# Side-chain changes in a minibinder for a Nitrospira DUF4398 protein

The target is a DUF4398 domain-containing protein from Nitrospira sp.

Target sequence: MTEVRHVLESANLTIEAAKQGGAMSFAPDLLGLAENELLTGEKEFQVQQGKVFWGQDFSLALRLGNLAQLDAEKALSLTNGPVPSPSNLPPSQHQSLLPETHR

Starting binder: LRRLLRRIRRIVRGGIHGSKREIQNAFREILRALREEAERQRGNPRAVYKIEVLQMSAERLLKFVEEAPEDDKEKLQRILAQVLSSATRLFN

Modelled complex:
Amino acid sequence: MTEVRHVLESANLTIEAAKQGGAMSFAPDLLGLAENELLTGEKEFQVQQGKVFWGQDFSLALRLGNLAQLDAEKALSLTNGPVPSPSNLPPSQHQSLLPETHR
Amino acid sequence: LRRLLRRIRRIVRGGIHGSKREIQNAFREILRALREEAERQRGNPRAVYKIEVLQMSAERLLKFVEEAPEDDKEKLQRILAQVLSSATRLFN
């Protein structure tokens, strides 16, 4: 239950981030696919919420949310071009934090 | 790509009320239609990209169908219907 809601919300946040990054211009089809998958996942979630407890099956809503997240992440990646994740690159070749001096 | 969307809509409508096997076959027919259209659209990278995005989505959704219980027709129908929804979004 909570996992599905979290996945849908995360996908929504990632879609919004992609839009703010310009995905409507650089990756409109992939962004649109992600939006459609999220919309369907949210509808599926609401349908299952309306069922009696033992008739509920959230697995499709979860999978659509995960697909929306993946497609949104891809769209965001394409809108920023080759924007590396900040500080994801270890400066370990030059461990300036610990060994201190460079070259 | 409007002709492709019409073909996909026909395939979905033909399979949506069927058994799991018939829904799986509808997916395979859609993937075949996408492959054929991608070949016809060679030299048009925008069209090919849209087709490839739907191919990726349809392949992932077919896996969901394969994993779903055979007797859960509502779920199987919703998974196949998602392909048409995605195609409508991409090709309109």
């Amino acid at each position: 239950m909570t996992e599905v809601r979290h996945v849908l919300e995360s996908a929504n946040l990632t879609i919004e981030a992609a839009k703010q990054g310009g995905a409507m211009s650089f990756a409109p089809d992939l962004l649109g696919l992600a939006e459609n998958e999220l919309l369907t996942g949210e509808k599926e979630f609401q349908v299952q919420q309306g069922k009696v407890f033992w008739g509920q099956d959230f697995s499709l809503a979860l999978r659509l949310g995960n697909l929306a997240q993946l497609d949104a992440e891809k769209a965001l990646s394409l809108t920023n071009g080759p924007v590396p994740s900040p500080s994801n690159l270890p400066p370990s070749q030059h461990q300036s934090l610990l060994p201190e001096t460079h070259r | 790509l409007r002709r492709l969307l019409r073909r996909i809509r026909r395939i979905v409508r033909g399979g949506i009320h069927g058994s799991k096997r018939e829904i799986q076959n509808a997916f395979r027919e859609i993937l075949r239609a996408l492959r054929e259209e991608a070949e016809r659209q060679r030299g048009n990278p925008r069209a090919v990209y849209k087709i490839e995005v739907l191919q990726m989505s349809a392949e992932r959704l077919l896996k969901f169908v394969e994993e779903a219980p055979e007797d859960d027709k509502e779920k199987l129908q919703r998974i196949l219907a998602q392909v048409l929804s995605s195609a409508t979004r991409l090709f309109n």

All structures and binding effects here are model predictions, and experiments might show otherwise.

## Trial 1: Arg78Tyr/Gln82Tyr/Ser85Gln

Binding-wise, the Arg78Tyr/Gln82Tyr/Ser85Gln variant is predicted to be severely impaired, and the starting design remains the current lead. On the binder's fourth helix, Arg78 forms a salt bridge with target Glu44, Gln82 hydrogen-bonds to target Asn36 and Thr40, and Ser85 also bonds to that asparagine. The variant has no reliable placement. Bulkier side chains may disrupt this polar network, but no single change can be blamed.

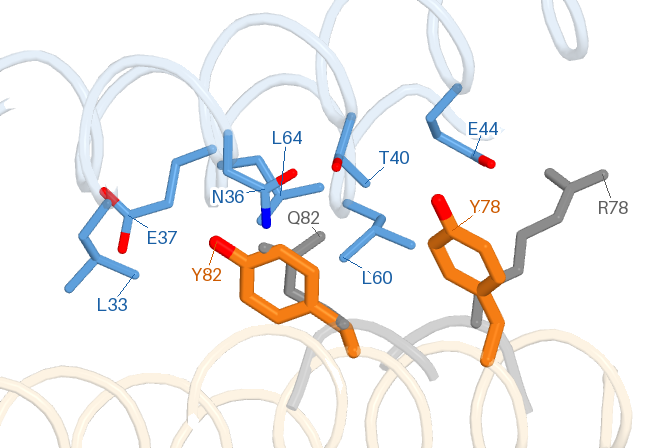
Gln82Tyr and Arg78Tyr near target Asn36, Thr40 and Glu44, with old side chains gray, new ones orange and target residues blue. Dashes in these pictures mark polar contacts in a single prediction; the text follows the consensus of the predictions, so the two can differ.

## Trial 2: Leu90Tyr

The thing to know about Leu90Tyr is that it greatly weakens the predicted interaction, so it is dropped. Leu90, near the end of the binder's fourth helix, rests against target Asp29. With tyrosine, the binding arrangement becomes uncertain, perhaps because a long, rigid ring does not fit there.

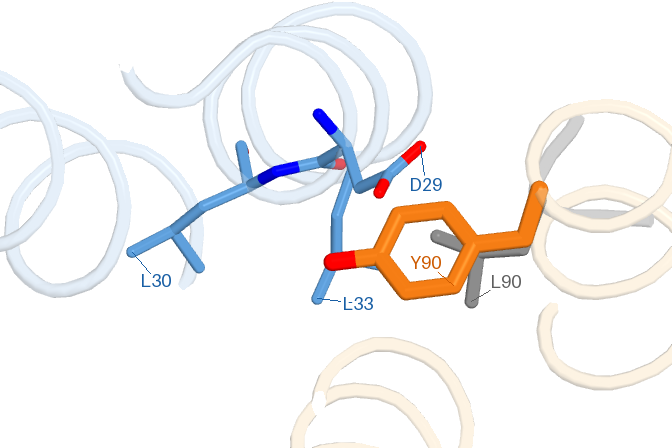
Leu90Tyr beside target Asp29, Leu30 and Leu33.

## Trial 3: Asp72Asn

As a result of Asp72Asn, predicted affinity rises sharply, and the variant becomes the current lead. Asp72, in a binder loop, places a negative charge near target Asp57. Asparagine is similar in size but neutral, and hydrogen-bonds to that aspartate. Relief of repulsion is the likely benefit.

Elsewhere, binder Lys50 and Arg60 gain salt bridges to target Asp29 and Glu37, respectively. Binder Phe64 trades contact with target Leu67 for Ser59, and binder Glu67 loses its bridge to target Arg63.

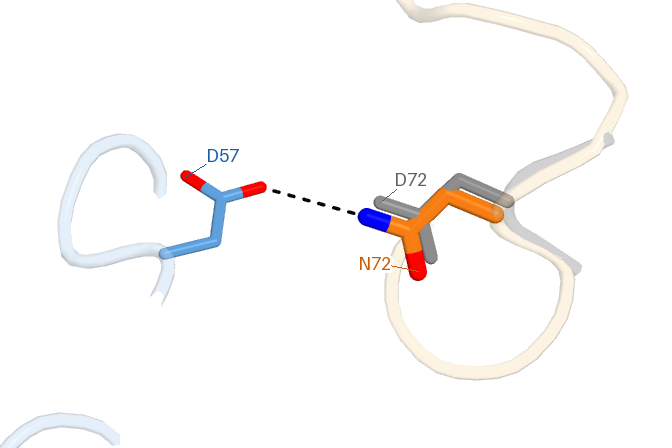
Asp72Asn beside target Asp57.

## Trial 4: Ser85Asn

In binding terms, the Ser85Asn variant is computed to be far poorer than the current lead and is set aside. The binder's serine hydrogen-bonds to target Asn36. Asparagine can also form hydrogen bonds, yet the variant finds no convincing position on the target. The site may require the short reach of serine's hydroxyl.

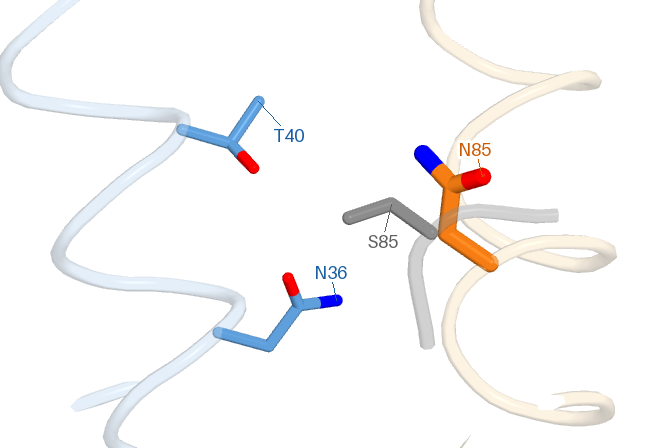
Ser85Asn near target Asn36 and Thr40.

## Trial 5: Phe64Leu

The main point about Phe64Leu is that it strongly weakens the modelled interaction, and the current lead stands. Phe64, on the binder's third helix, lies against target Ser59, Leu60 and Arg63, whereas leucine reaches only Arg63. Binder Glu67 regains its salt bridge to that arginine, but in this sequence the bridge apparently cannot offset the lost packing.

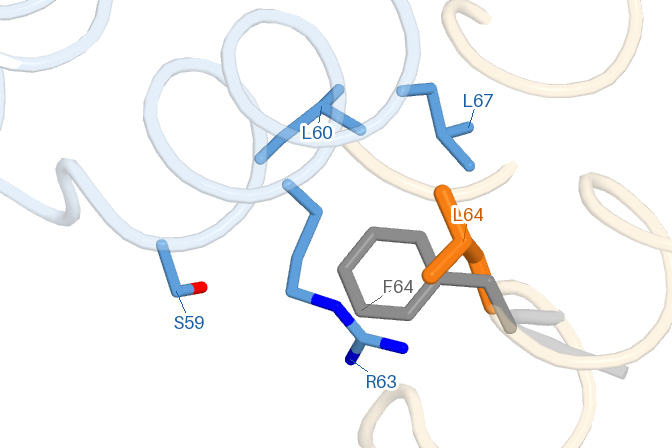
Phe64Leu near target Ser59, Leu60, Arg63 and Leu67.

## Trial 6: Arg78Lys

With Arg78Lys, much predicted affinity is lost, so arginine stays. Lysine keeps the salt bridge to target Glu44, touches target Leu60 and avoids arginine's close approach to the like-charged target Lys51. The Glu67 bridge to target Arg63 also returns.

However, binder Tyr49, Arg60 and Ile79 lose their respective contacts with target Asp29, Glu37 and Leu60. Preserving a charge seems insufficient when the rest of the interface shifts.

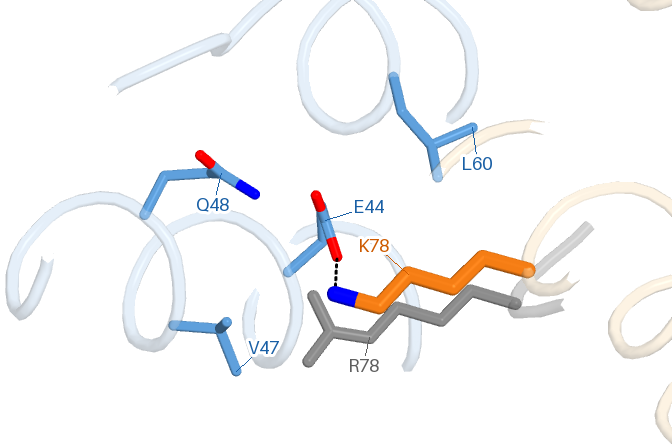
Arg78Lys near target Glu44, Val47 and Leu60.

## Trial 7: Glu74Trp

For binding, the Glu74Trp variant is expected to be heavily impaired, and it is not kept. Glu74, on the binder's fourth helix, pairs with Lys51 in a target loop. Tryptophan replaces that complementary charge with a large neutral ring, and either the lost charge or the bulk could explain why no dependable complex emerges.

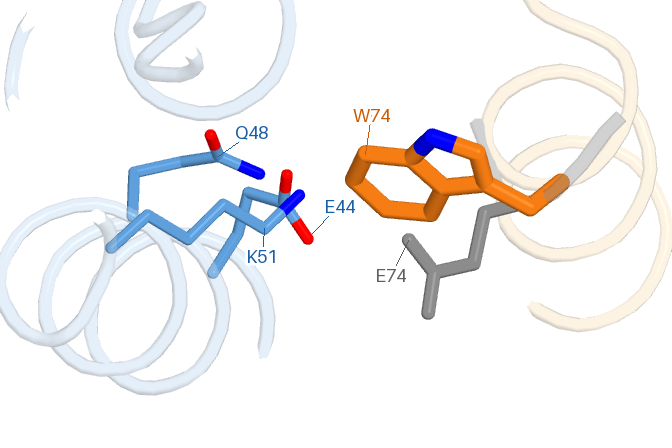
Glu74Trp near target Glu44, Gln48 and Lys51.

## Trial 8: Tyr49Leu/Glu52Gln/Glu74Gln

What matters about Tyr49Leu/Glu52Gln/Glu74Gln is that it greatly weakens predicted binding, leaving the current lead in place. On the binder's third helix, Tyr49 touches target Asp29, while Glu52 has no lasting partner. The variant cannot be placed with confidence. Glutamine at 74 cannot form the salt bridge to target Lys51, a plausible contributor that this combination does not isolate.

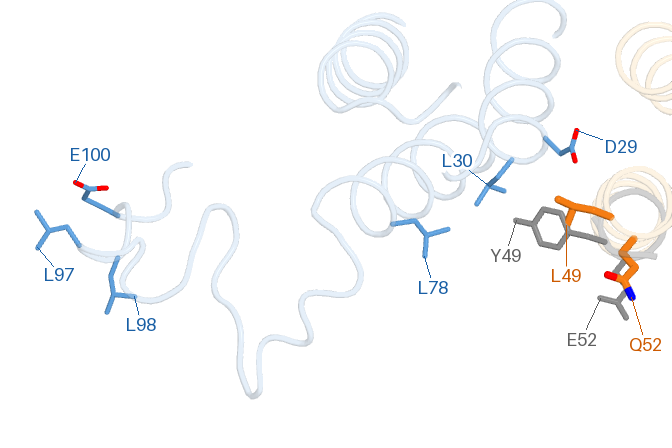
Tyr49Leu and Glu52Gln near target Asp29, Leu30 and Leu78.

## Trial 9: Tyr49Phe/Phe64Met/Ser85Thr

As a result of Tyr49Phe/Phe64Met/Ser85Thr, computed affinity falls steeply, and the variant is discarded. Each change looks mild: the binder loses a hydroxyl near target Asp29, swaps a ring for a flexible chain near target Arg63, and adds a methyl group near target Asn36. Together they leave its position unresolved, with no indication of which matters most.

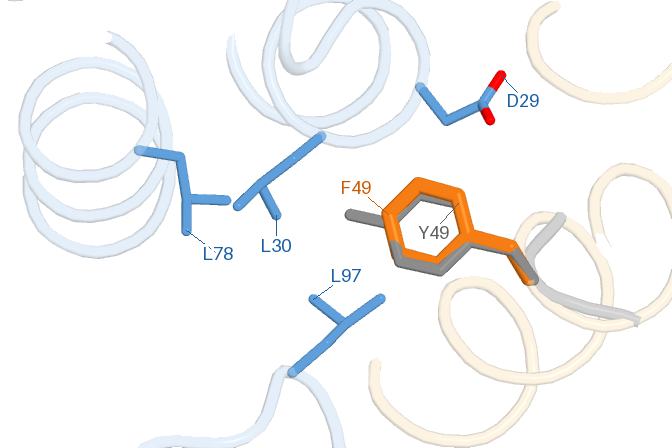
Tyr49Phe near target Asp29 and Leu30, with the variant overlaid on the earlier design's pose.

## Trial 10: Glu66Asp

Binding-wise, the Glu66Asp variant is predicted to be improved, and it becomes the current lead. Neither side chain at this third-helix position makes a persistent target contact. The neighbouring binder Glu67 recovers its salt bridge to target Arg63, so shortening residue 66 may help indirectly.

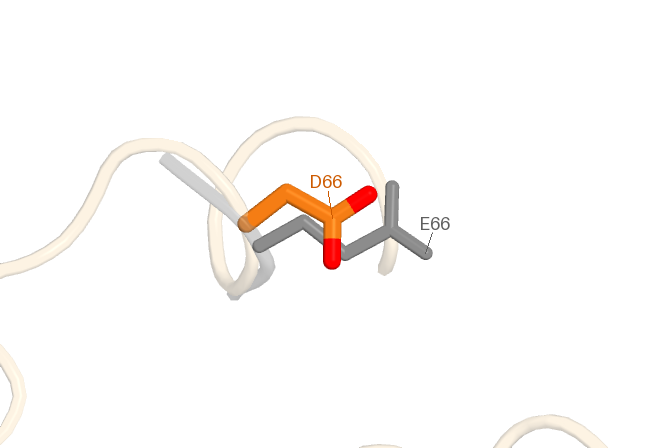
Glu66Asp, with no target residue close enough to be drawn.

## Trial 11: Ala38Lys

The thing to know about Ala38Lys is that it sharply weakens the modelled interaction, so alanine is retained. The position lies on the binder's second helix, without a steady target partner, yet lysine leaves the complex poorly defined. The interface contacts do not explain this result.

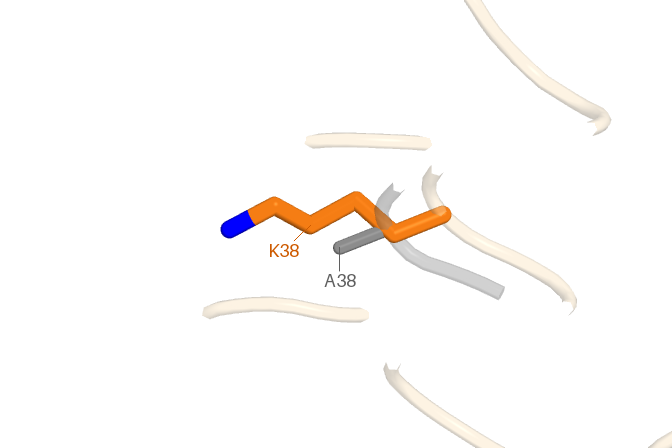
Ala38Lys, with no target residue near enough to show.

## Trial 12: Arg3His/Gly15Ala/Phe64Leu

Through Arg3His/Gly15Ala/Phe64Leu, a great deal of predicted affinity is lost, and the current lead holds. Positions 3 and 15, on the binder's first helix, have no stable target contacts before or after. Leu64 again keeps target Arg63 while giving up Ser59 and Leu60, and binder Asn72 loses its hydrogen bond to target Asp57. This resembles trial 5, although the first-helix changes may also contribute.

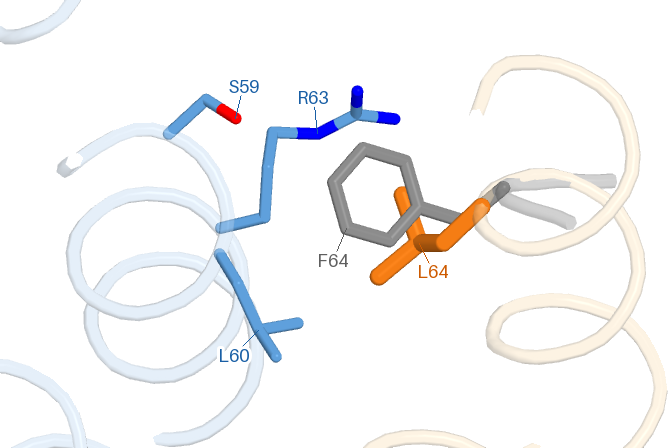
Phe64Leu near target Ser59, Leu60 and Arg63.

## Trial 13: Lys50Val/Lys75Gln/Arg78Lys

In binding terms, the Lys50Val/Lys75Gln/Arg78Lys variant is expected to be much worse and goes no further. Binder Lys50 pairs with target Asp29, while Lys75 pairs with target Asp57 and hydrogen-bonds to target Ser59. Neutral replacements cannot make those salt bridges, and no trustworthy arrangement is found. Arg78Lys was already unfavourable alone, so the cost of losing either lysine is unclear.

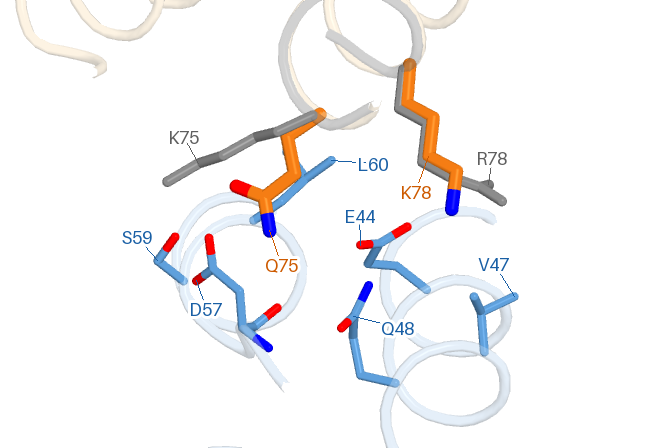
Lys75Gln and Arg78Lys near target Glu44, Asp57 and Ser59, with the variant overlaid on the earlier design's pose.

## Trial 14: Val53Ile/Phe64Leu/Ser86Val

The main point about Val53Ile/Phe64Leu/Ser86Val is that it severely weakens the computed interaction, so it is rejected. Binder Val53 sits against target Leu33, and Ser86 hydrogen-bonds to target Asn36. The variant has no secure placement. Crowding at 53, the missing hydroxyl at 86 and the smaller side chain at 64 are all possible causes.

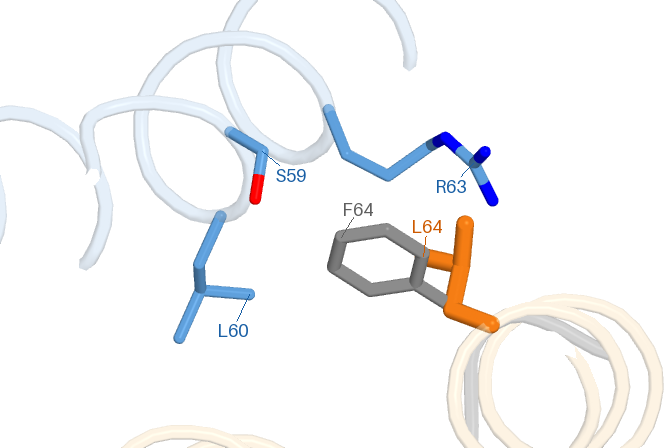
Phe64Leu near target Ser59, Leu60 and Arg63, with the variant superposed on the earlier design's pose.

## Trial 15: Glu67Asp/Arg89Glu/Leu90Tyr

With Glu67Asp/Arg89Glu/Leu90Tyr, predicted affinity drops heavily, and the current lead is kept. Binder Glu67 bridges to target Arg63, and binder Arg89 to target Glu35. The changes shorten the former and reverse the charge of the latter, inviting repulsion. No credible complex results, but Leu90Tyr did that alone in trial 2, so the other changes cannot be judged.

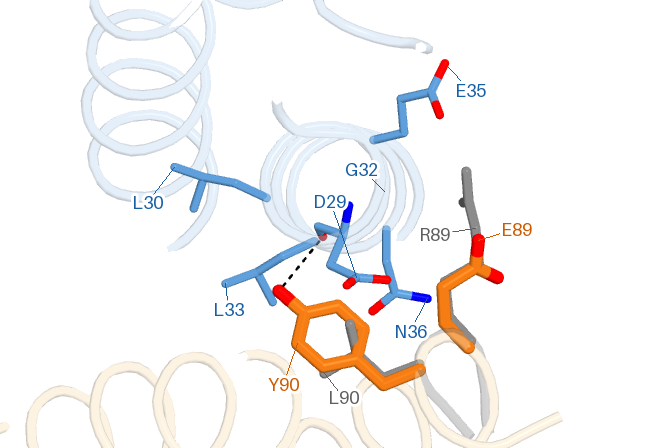
Arg89Glu and Leu90Tyr near target Asp29, Leu33 and Glu35.

## Trial 16: Leu90Ile

For binding, the Leu90Ile variant is predicted to be essentially unchanged, and leucine stays in the current lead. Isoleucine preserves the contact with target Asp29, which binder Val53 now touches too. Position 90 appears to accept another aliphatic side chain of the same size, though not tyrosine.

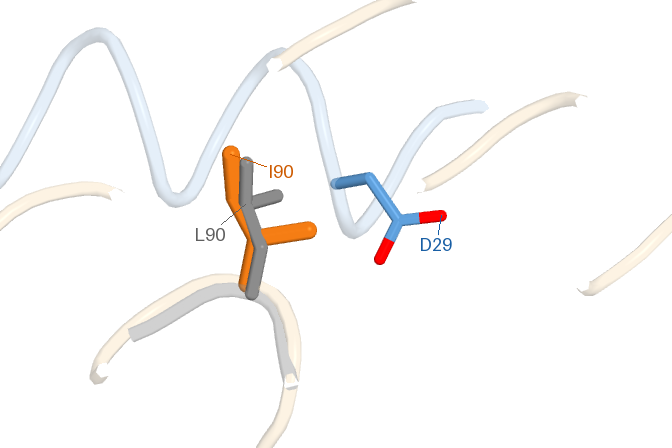
Leu90Ile beside target Asp29, with the old binder overlaid on the new pose.

## Trial 17: Val83Ala

What matters about Val83Ala is that it greatly weakens modelled binding, so it is not adopted. Neither residue at this fourth-helix position holds a target contact, but binder Ile79, one turn away, loses its contact with target Leu60. In this sequence, valine may help position the helix.

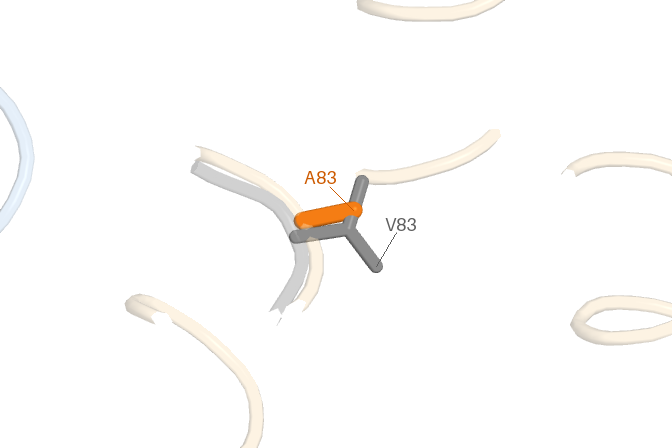
Val83Ala, with no target residue close enough to appear.

## Trial 18: Phe64Leu/Val83Ala/Phe91Leu

As a result of Phe64Leu/Val83Ala/Phe91Leu, predicted affinity is gained, and the variant becomes the current lead. Leu64 again touches only target Arg63, and positions 83 and 91 have no regular target partner before or after. Binder Lys75 now lies against target Leu60, the Ser86 backbone hydrogen-bonds to target Asn36, and Leu90 meets target Leu33. The bond from Asn72 to target Asp57 disappears.

Phe64Leu and Val83Ala were each unfavourable alone, and Phe91Leu is untested alone, so the gain belongs to the combination. The smaller side chains may together let the helices settle differently.

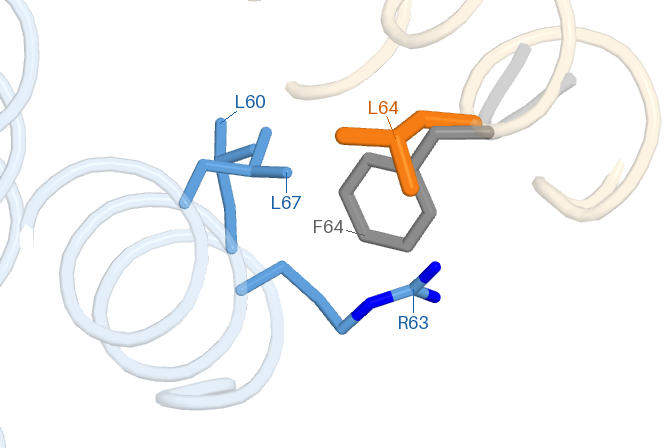
Phe64Leu near target Leu60, Arg63 and Leu67, with the old binder overlaid on the new pose.

## Trial 19: Arg60Tyr

Binding-wise, the Arg60Tyr variant is computed to be badly impaired, and arginine is retained. From the binder's third helix, Arg60 forms salt bridges with target Glu37 and Asp71 and lies along target Leu67. Tyrosine removes a like charge near target Lys74 but cannot serve as a counter-charge to the acids, which probably explains why the variant has no well-defined position.

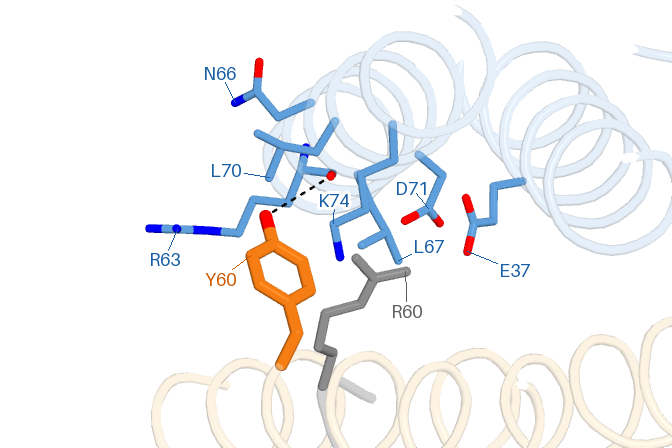
Arg60Tyr near target Glu37, Leu67, Asp71 and Lys74.

## What the target wants from a binder

The best design comes from trial 18 and carries Phe64Leu/Glu66Asp/Asp72Asn/Val83Ala/Phe91Leu. Its interface is modelled with confidence, and it is predicted to bind far better than the starting design.

Final binder: LRRLLRRIRRIVRGGIHGSKREIQNAFREILRALREEAERQRGNPRAVYKIEVLQMSAERLLKLVDEAPEDNKEKLQRILAQALSSATRLLN

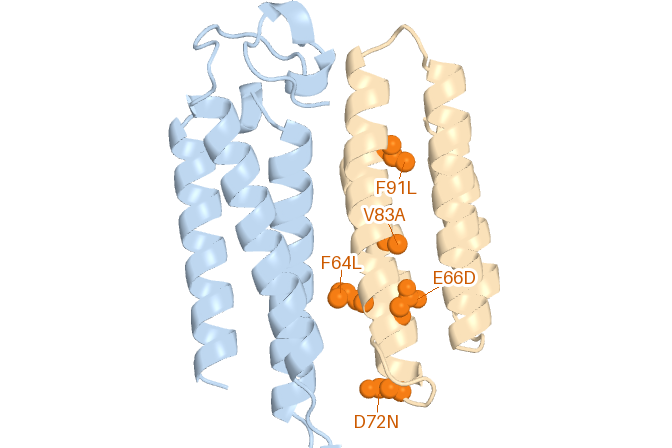
The final complex, with the target pale blue, the binder pale orange and side chains that differ from the start as orange spheres.

The predictions favour an interface carried by the binder's third and fourth helices, with closely matched charges. Binder Lys50, Arg60, Lys75, Arg78 and Arg89 meet the target's acidic residues, while Glu67 and Glu74 meet target Arg63 and Lys51. Single changes support keeping arginine at 60 and 78 and glutamate at 74. Binder position 72 is better as neutral asparagine than as an acid facing target Asp57, and the final design keeps it even without the hydrogen bond.

Around target Asn36 and Thr40, the favoured design uses polar Gln82, Ser85 and Ser86, and even asparagine is a poor substitute at 85. Binder Val53, Ile79 and Leu90 supply aliphatic packing against target Leu30, Leu33 and Leu60, with isoleucine an acceptable alternative at 90. Away from direct contact, aspartate is preferred to glutamate at binder position 66, and alanine to lysine at 38.

The predictions argue against large aromatic replacements at binder positions 60, 74 and 90. They also argue against shrinking Phe64 or Val83 alone, since those changes are favoured only together and with Phe91Leu.